# Fitting a nanobody to a greasy helix edged with charge

A protein surface that mixes oily and charged side chains asks for two kinds of chemistry at once. Leucine, methionine and phenylalanine favor snug cover from water, while the glutamate, aspartate and arginine beside them are costly to bury without a polar partner. That is the problem posed by this largely helical site on trafficking protein particle complex subunit 2-like protein, from the nematode group Rhabditomorpha.

The target sequence: MLGVVGFFIYAKENSRLFDSVNPRYAQQLLEIEMFTFCSLDIVDEKSTKASEMFLGQLYNDQKWRSFGYITNTGVRMILVLDATSAASLKDQEIRLIFKRFHGHYCNTISNPFYEIGTPMQSKWLDEGINDLYSISE

The starting nanobody: QVKLEESGGGLVQAGRSLRLSCAASEHTWNAPFLGWFRQAPGKERESVAVISTRNDRTSYADSVKGRFTISRDNAKKTLYLQMNSLKPEDTAVYYCAAFTLRTKEWSSWGQGTQVTVSS

The predicted pose of the binder on its target:
């Protein structure tokens, strides 16, 4: 079972574009916020040396582990998994998750009414993350 | 270096209320998270309440939920802890701290303010 905690998208300047927390973790929102804030800080370190969009593991503690992805336009994506699930997944599996959500992101920004850099309302992202949460059960 | 100064502690009867204040410098006030901690004699320092400075989301230790409220006044750069229905078990030195992103640690600890709750 894949233990997905949440998925987050930030603009190049770190403003929040999308965030989703698995309802199973609703009582830990501030802890998750602190964890993702720490994870986002590491994206800048890793992106300066990156040869590809997938950044690998960003941050971890006893409960959770985060993975990062940065687009060519500087958009940051963070996937947070529980530590057990993160340890059992291969990098390729995590890359496929990011590839799917990158596609959903691209579909969202292709809407001519969407204003780049603003919070996103996207059925593609919502459905994709809800499918991911259903698999994690 | 100390960037925070706690005040408002004292001796108080069980069941009563007390409000702690924590004055911050501008730099420390801009931290992403601020918090109250306490240390009872012979025990380790523990988290009491944390607030996000971006959205005012809060988190509380189970032992204080429903009794304590963390808040802040942006104009005065002051963090507060309203402590209601105090119990003898709340007796401790109370500290405020700011979360430092670069180290990913709580820092800027003040000298603390003593709260003593008599039965």
């Amino acid at each position: 079972m894949l233990g997905v905690v949440g998925f987050f998208i930030y603009a190049k300047e770190n403003s929040r574009l999308f965030d989703s927390v698995n309802p199973r973790y609703a009582q830990q929102l501030l802890e998750i916020e602190m964890f993702t804030f720490c994870s986002l800080d590491i994206v800048d370190e890793k992106s300066t040396k990156a040869s590809e969009m997938f950044l690998g593991q960003l941050y971890n503690d006893q409960k959770w582990r985060s993975f990062g992805y940065i687009t060519n336009t500087g958009v940051r994506m963070i996937l947070v998994l529980d530590a057990t699930s993160a340890a059992s997944l291969k990098d390729q599996e995590i890359r496929l998750i990011f590839k799917r959500f990158h596609g959903h992101y691209c579909n969202t920004i292709s809407n001519p009414f969407y204003e780049i850099g603003t919070p996103m309302q996207s059925k593609w992202l919502d459905e994709g993350i809800n499918d991911l949460y259903s698999i994690s059960e | 270096q100390v960037k925070l100064e706690e005040s408002g502690g004292g001796l108080v009867q069980a069941g009563r209320s007390l409000r702690l204040s924590c004055a911050a410098s501008e730099h420390t006030w801009n931290a992403p998270f601020l918090g109250w901690f306490r240390q009872a004699p012979g025990k380790e320092r523990e988290s009491v309440a944390v607030i996000s400075t971006r959205n005012d989301r809060t988190s509380y230790a189970d032992s204080v939920k429903g009794r304590f409220t963390i808040s802040r006044d942006n104009a005065k750069k002051t963090l507060y802890l309203q402590m209601n229905s105090l119990k003898p078990e709340d007796t401790a030195v109370y500290y405020c701290a700011a979360f430092t992103l670069r180290t990913k640690e709580w820092s800027s600890w003040g000298q603390g303010t003593q709260v003593t709750v008599s039965s």

Nothing here is measured in a lab: structures and outcomes alike are computed. Residues are numbered sequentially along each chain, without an antibody numbering scheme.

In the starting model, the nanobody's CDR2 loop meets target Leu29, Leu30 and Glu33. CDR1 lies over target Glu33, Met34 and Phe37, and CDR3 covers the stretch from Met34 to Ile42. Each variant is built on and compared with the current lead, which at first is the starting design.

## CDR2 and the helix face

Arg54Asp, in CDR2, scores below the current lead. The binder's arginine only grazes target Phe37, whereas the aspartate forms a salt bridge with Arg16 on a target loop. But the new acid also sits near target Glu33, and binder Arg57 ends up near Arg16. These two like-charge pairings may cost more than the bridge earns.

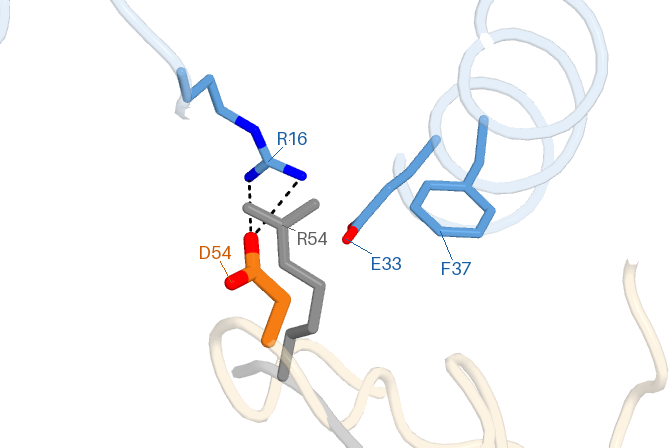
Arg54Asp beside target Arg16, Glu33 and Phe37, with the old side chain in gray, the new one in orange and the target's residues in blue. Only one of the repeated predictions is pictured each time, with dashes for its possible hydrogen bonds; some don't hold up in repeat predictions, and the text doesn't count them.

Combining Phe33Val, Val50Glu, Ser52Ala and Leu101Met is predicted to be strongly deleterious. The variant cannot be placed reliably on the target, so only the old contacts offer clues. Binder Phe33 covers target Glu33, Met34 and Phe37, and binder Leu101 rests on target Phe37, Cys38 and Asp41. In CDR2, Val50Glu puts a charge where valine touches target Leu30, and Ser52Ala removes a hydroxyl that bonds to target Glu33. Any of these could contribute.

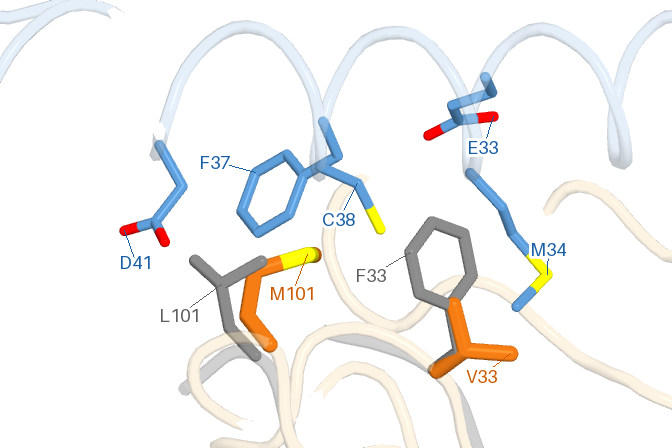
Phe33Val and Leu101Met, overlaid on the earlier design's pose, near target Glu33, Met34, Phe37, Cys38 and Asp41.

With Ser59Arg alone, the modelled interaction gets much weaker, and no dependable pose emerges. The binder's small serine in CDR2 sits against target Leu30. A long, charged arginine probably fits poorly beside that hydrophobic neighbor.

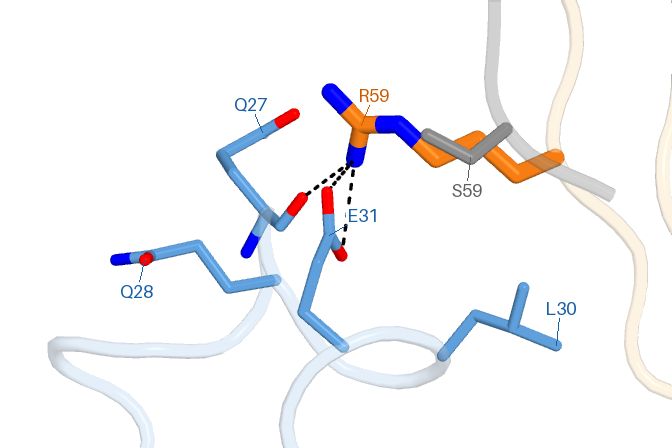
Ser59Arg near target Gln27, Gln28, Leu30 and Glu31.

## Around the target's Met34 and Phe37

A variant carrying Phe33Ser, Ile51Thr, Phe99Arg and Leu101Gln scores far below the current lead. Binder Phe33, Phe99 and Leu101 together cover target Met34, Phe37 and Cys38, while Ile51 just brushes target Leu30. All four become polar or charged, plausibly stripping the patch of its oily cover, but the uncertain pose leaves the individual effects unknown.

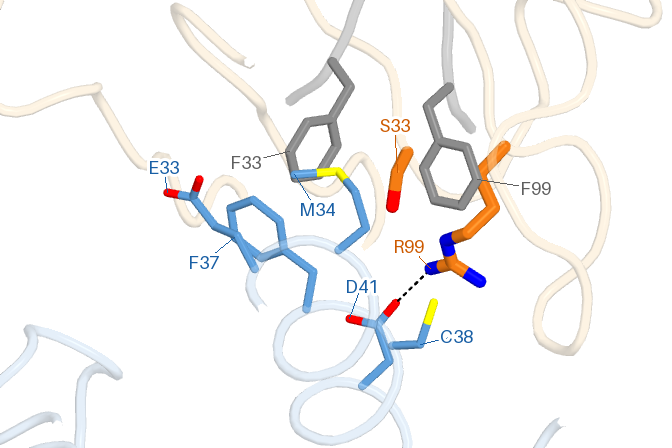
Phe99Arg and Phe33Ser near target Glu33, Met34, Phe37, Cys38 and Asp41.

Under the single CDR1 swap Phe33Val, the modelled interface deteriorates sharply and loses any well-defined arrangement. Valine is still hydrophobic, but it is much shorter than the ring that spans target Glu33, Met34 and Phe37. Size and shape therefore seem to matter here, beyond greasiness. This swap could by itself account for the earlier combination that contains it, though that does not clear the other three.

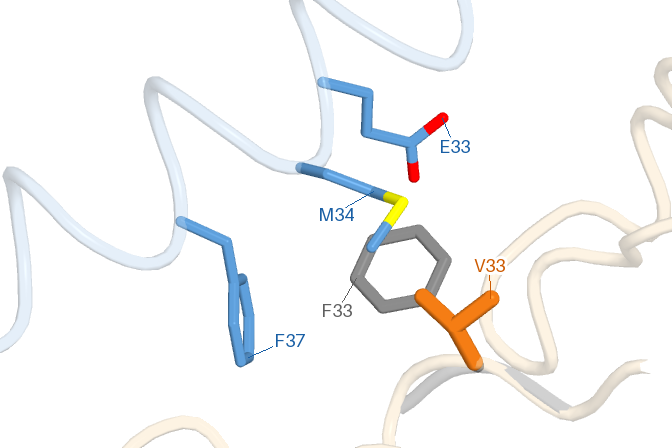
Phe33Val, laid onto the earlier design's pose, with target Glu33, Met34 and Phe37.

Phe33Met, Ser52Pro, Arg54Lys and Leu101Tyr together make the modelled interaction far weaker, with no trustworthy pose. On the binder, a flexible chain replaces the ring at 33, proline removes the hydrogen bond from 52 to target Glu33, and a bulky ring arrives where Leu101 meets target Phe37. Lysine keeps the charge at 54. The effects cannot be separated.

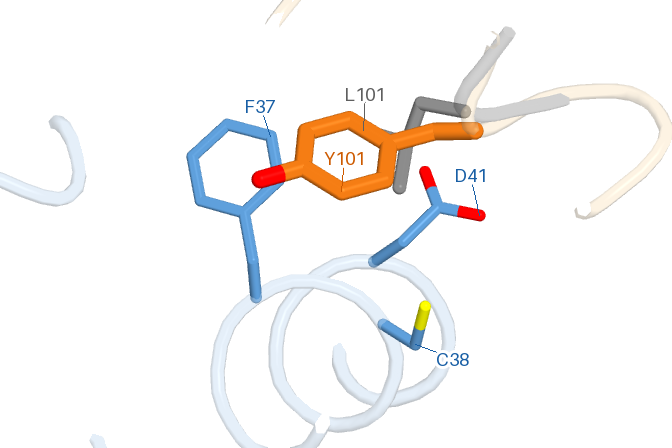
Leu101Tyr, superimposed on the earlier design's pose, beside target Phe37, Cys38 and Asp41.

The set Pro32Leu, Phe33Gly, Arg54Leu and Leu101Trp also scores far below the current lead. All four original binder residues touch target Phe37, Arg54 only faintly. Glycine removes the side chain at 33 entirely, and the larger residues at 32 and 101 apparently do not compensate. Without a reliable pose, it is unclear whether they add crowding of their own.

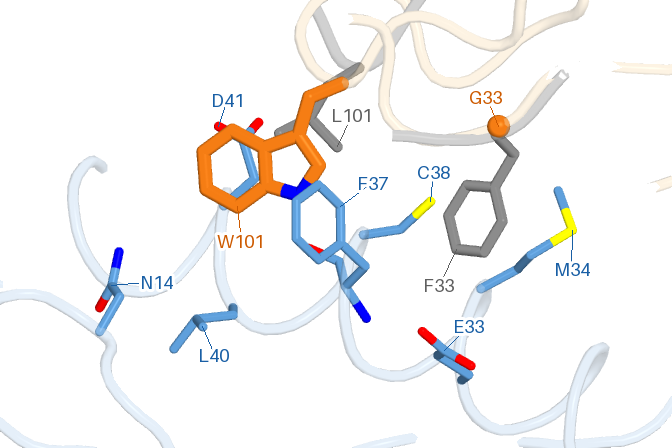
Leu101Trp and Phe33Gly, placed on the earlier design's pose, near target Glu33, Met34, Phe37, Cys38 and Asp41.

On its own, Phe99Arg is predicted to be highly deleterious. This CDR3 phenylalanine lies against target Met34 and Cys38, two sulfur-bearing side chains that suit an aromatic ring and offer nothing to balance a positive charge. That mismatch is a likely reason why the variant finds no convincing placement.

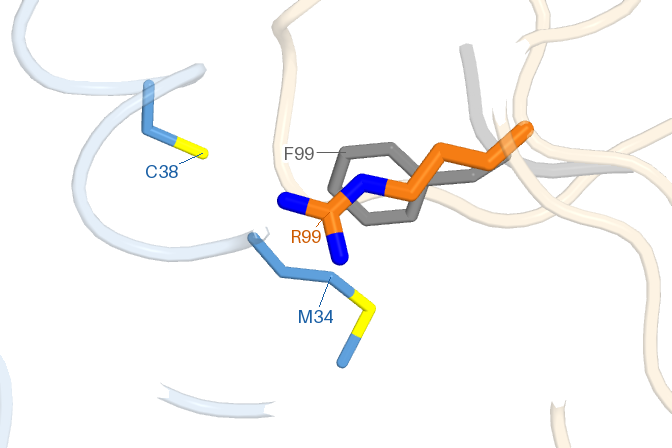
Phe99Arg with target Met34 and Cys38.

With Leu101Val, also in CDR3, the modelled interface improves. Leucine touches target Phe37, Cys38 and Asp41, while valine keeps Phe37 and Asp41 and lets go of Cys38. Losing a contact does not explain a gain, though a compact, branched side chain may let the loop settle more comfortably. This variant becomes the current lead, and Val101 is carried forward.

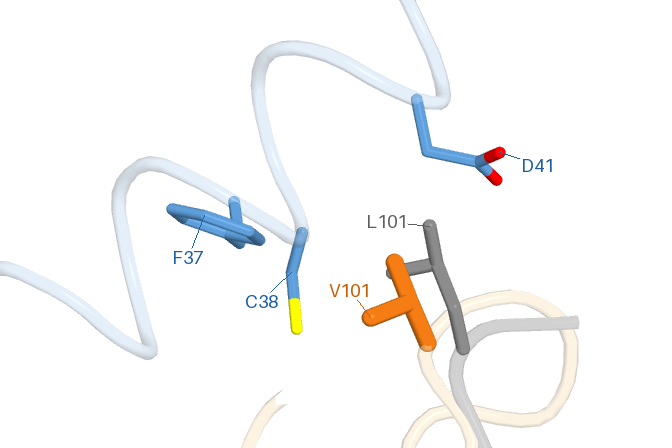
Leu101Val against target Phe37, Cys38 and Asp41.

## CDR2 between the target's Arg16 and Glu33

Arg57Tyr makes the modelled interaction weaker. The binder's arginine does two jobs, lying along target Leu29 and Leu30 while forming a salt bridge with target Glu33. Tyrosine keeps the leucine contacts but loses the bridge, which probably explains the drop.

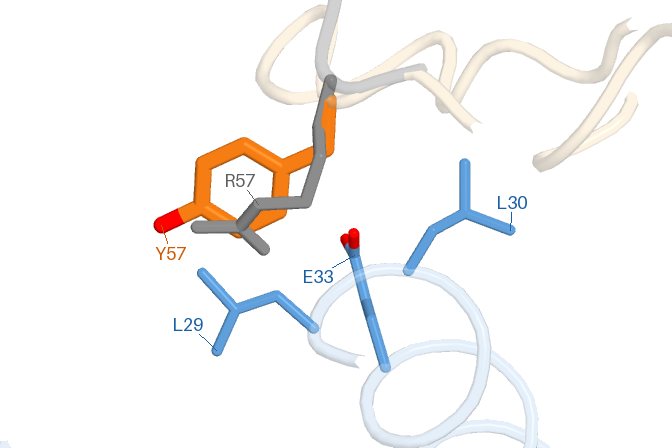
Arg57Tyr next to target Leu29, Leu30 and Glu33.

Changing four consecutive residues, with Arg54Glu, Asn55Leu, Asp56Gly and Arg57Tyr, gives a variant that scores above the current lead. Binder position 54 goes from an arginine that touches target Phe37, close to the like-charged Arg16, to a glutamate that lies against Arg16 and forms a salt bridge with it. Leu55 trades asparagine's hydrogen bond to target Glu33 for packing against both Arg16 and Glu33. Position 56 has no lasting target contact before or after, and Tyr57 now reaches Glu33 as well as the two target leucines.

CDR3 contacts shift too. Binder Arg102 comes to rest on target Asp41, while binder Lys104 gives up its bridge to Asp41 and its contact with target Ile42.

No single swap can take the credit, but context clearly matters, since Tyr57 alone is unfavorable. The comparison with Asp54 is also suggestive: this time the acid is longer, and no Arg57 remains to repel target Arg16. All four swaps join Val101 in the current lead.

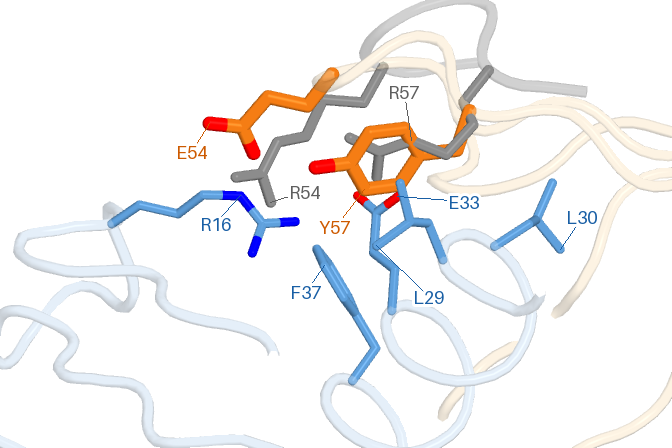
Arg57Tyr and Arg54Glu among target Arg16, Leu29, Leu30, Glu33 and Phe37.

## CDR3 near the target's Cys38 and Asp41

When Phe33Leu, Leu55Asn, Phe99Ile and Lys104Phe are combined, the modelled interface deteriorates badly. The binder loses both phenylalanines over target Met34 and the leucine against target Arg16, and gains a ring where Lys104 touches target Cys38 and Tyr59. The pose is unresolved. The result fits a preference for aromatic rings at 33 and 99 but does not isolate it.

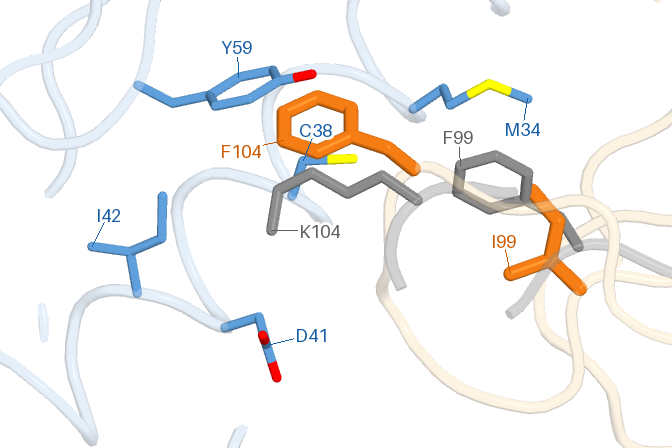
Lys104Phe and Phe99Ile, overlaid on the earlier design's pose, near target Met34, Cys38, Asp41, Ile42 and Tyr59.

Lys104Arg is predicted to be neutral. Like lysine, the arginine lies against target Cys38 and Tyr59, the latter on a strand. Either long, positively charged side chain seems to serve, and the current lead keeps Lys104.

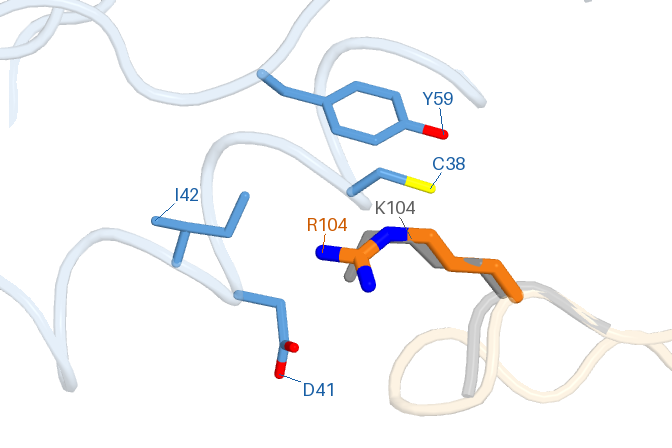
Lys104Arg beside target Cys38, Asp41, Ile42 and Tyr59.

Val50Met, Ile51Asn, Tyr57Gly and Lys104Tyr together score far below the current lead. Binder Met50 still contacts target Leu30, and position 51 still only skims it. Gly57 retains just a faint touch on Leu30, where tyrosine covers target Leu29, Leu30 and Glu33. Binder Tyr104 keeps target Cys38 and Tyr59, adds Ile42 and Asp41, and hydrogen-bonds to Asp41. Meanwhile, binder Arg102 loses its packing and salt bridge with that same aspartate. The losses at 57 and 102 are plausible causes, though the swaps cannot be judged separately.

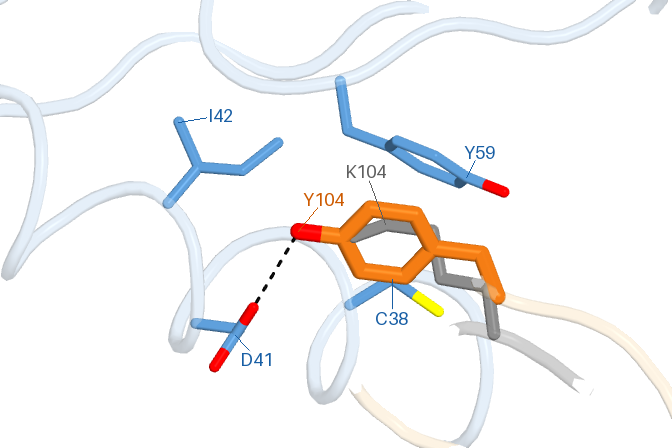
Lys104Tyr with target Cys38, Asp41, Ile42 and Tyr59.

Taken alone, Lys104Phe weakens the modelled interaction. The ring keeps target Cys38 and Tyr59 and adds Ile42, yet binder Arg102 again parts from target Asp41. Extra hydrophobic contact apparently does not repay the loss of a neighbor's salt bridge and of a positive charge near this acid.

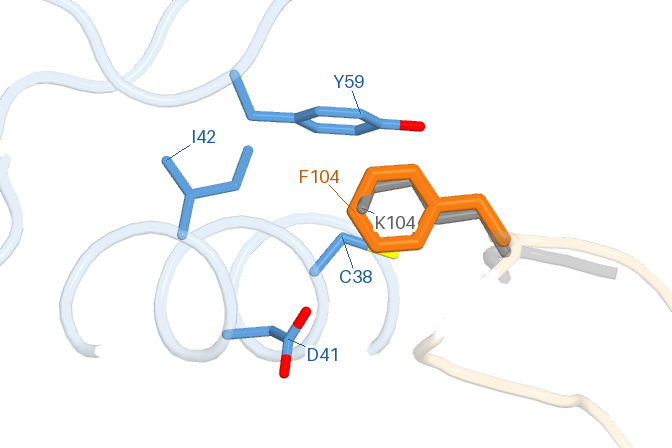
Lys104Phe near target Cys38, Asp41, Ile42 and Tyr59.

## The edge by the target's Arg16

The reversion Glu54Arg is predicted to be deleterious. The binder's glutamate pairs with target Arg16, whereas arginine abandons that salt bridge and rests on target Phe37. Binder Lys104 regains its bridge to target Asp41, but this is not enough. As a single swap, it shows that the predictions prefer Glu54 to arginine in the remodelled loop, probably for its charge pairing.

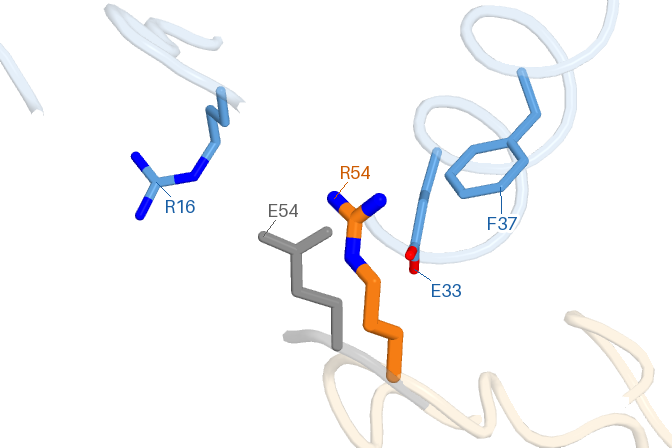
Glu54Arg with target Arg16, Glu33 and Phe37.

## What this target wants

The best design overall carries Arg54Glu, Asn55Leu, Asp56Gly, Arg57Tyr and Leu101Val. It scores far above the starting nanobody, although its predicted interface is only moderately confident and real binding is untested.

Its sequence: QVKLEESGGGLVQAGRSLRLSCAASEHTWNAPFLGWFRQAPGKERESVAVISTELGYTSYADSVKGRFTISRDNAKKTLYLQMNSLKPEDTAVYYCAAFTVRTKEWSSWGQGTQVTVSS

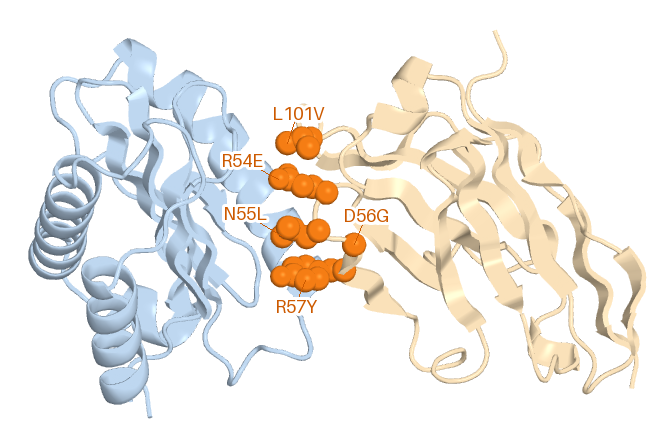
The whole final complex, with the target in pale blue, the binder in pale orange and the side chains that differ from the start as orange spheres.

The predictions favor an aromatic center, with binder Phe33 and Phe99 over target Met34, Phe37 and Cys38, flanked by binder Pro32 and Trp106. Valine is preferred to leucine at 101. Near target Leu30, the favored design keeps compact residues, Val50 and Ser59, the latter also hydrogen-bonding to target Glu31.

At the charged edges, the predictions favor binder Glu54 against target Arg16, as part of a loop with Leu55, Gly56 and Tyr57, while binder Ser52 keeps its hydrogen bond to target Glu33. At the other end, binder Arg102 pairs with target Asp41, with lysine or arginine at 104.

The changes they disfavor are shrinking the ring at 33, putting arginine at 59 or 99, and placing a ring at 104 that costs Arg102 its salt bridge. They also weigh against Asp54 or Tyr57 as lone swaps in the original CDR2, where neighboring charges appear to work as a set.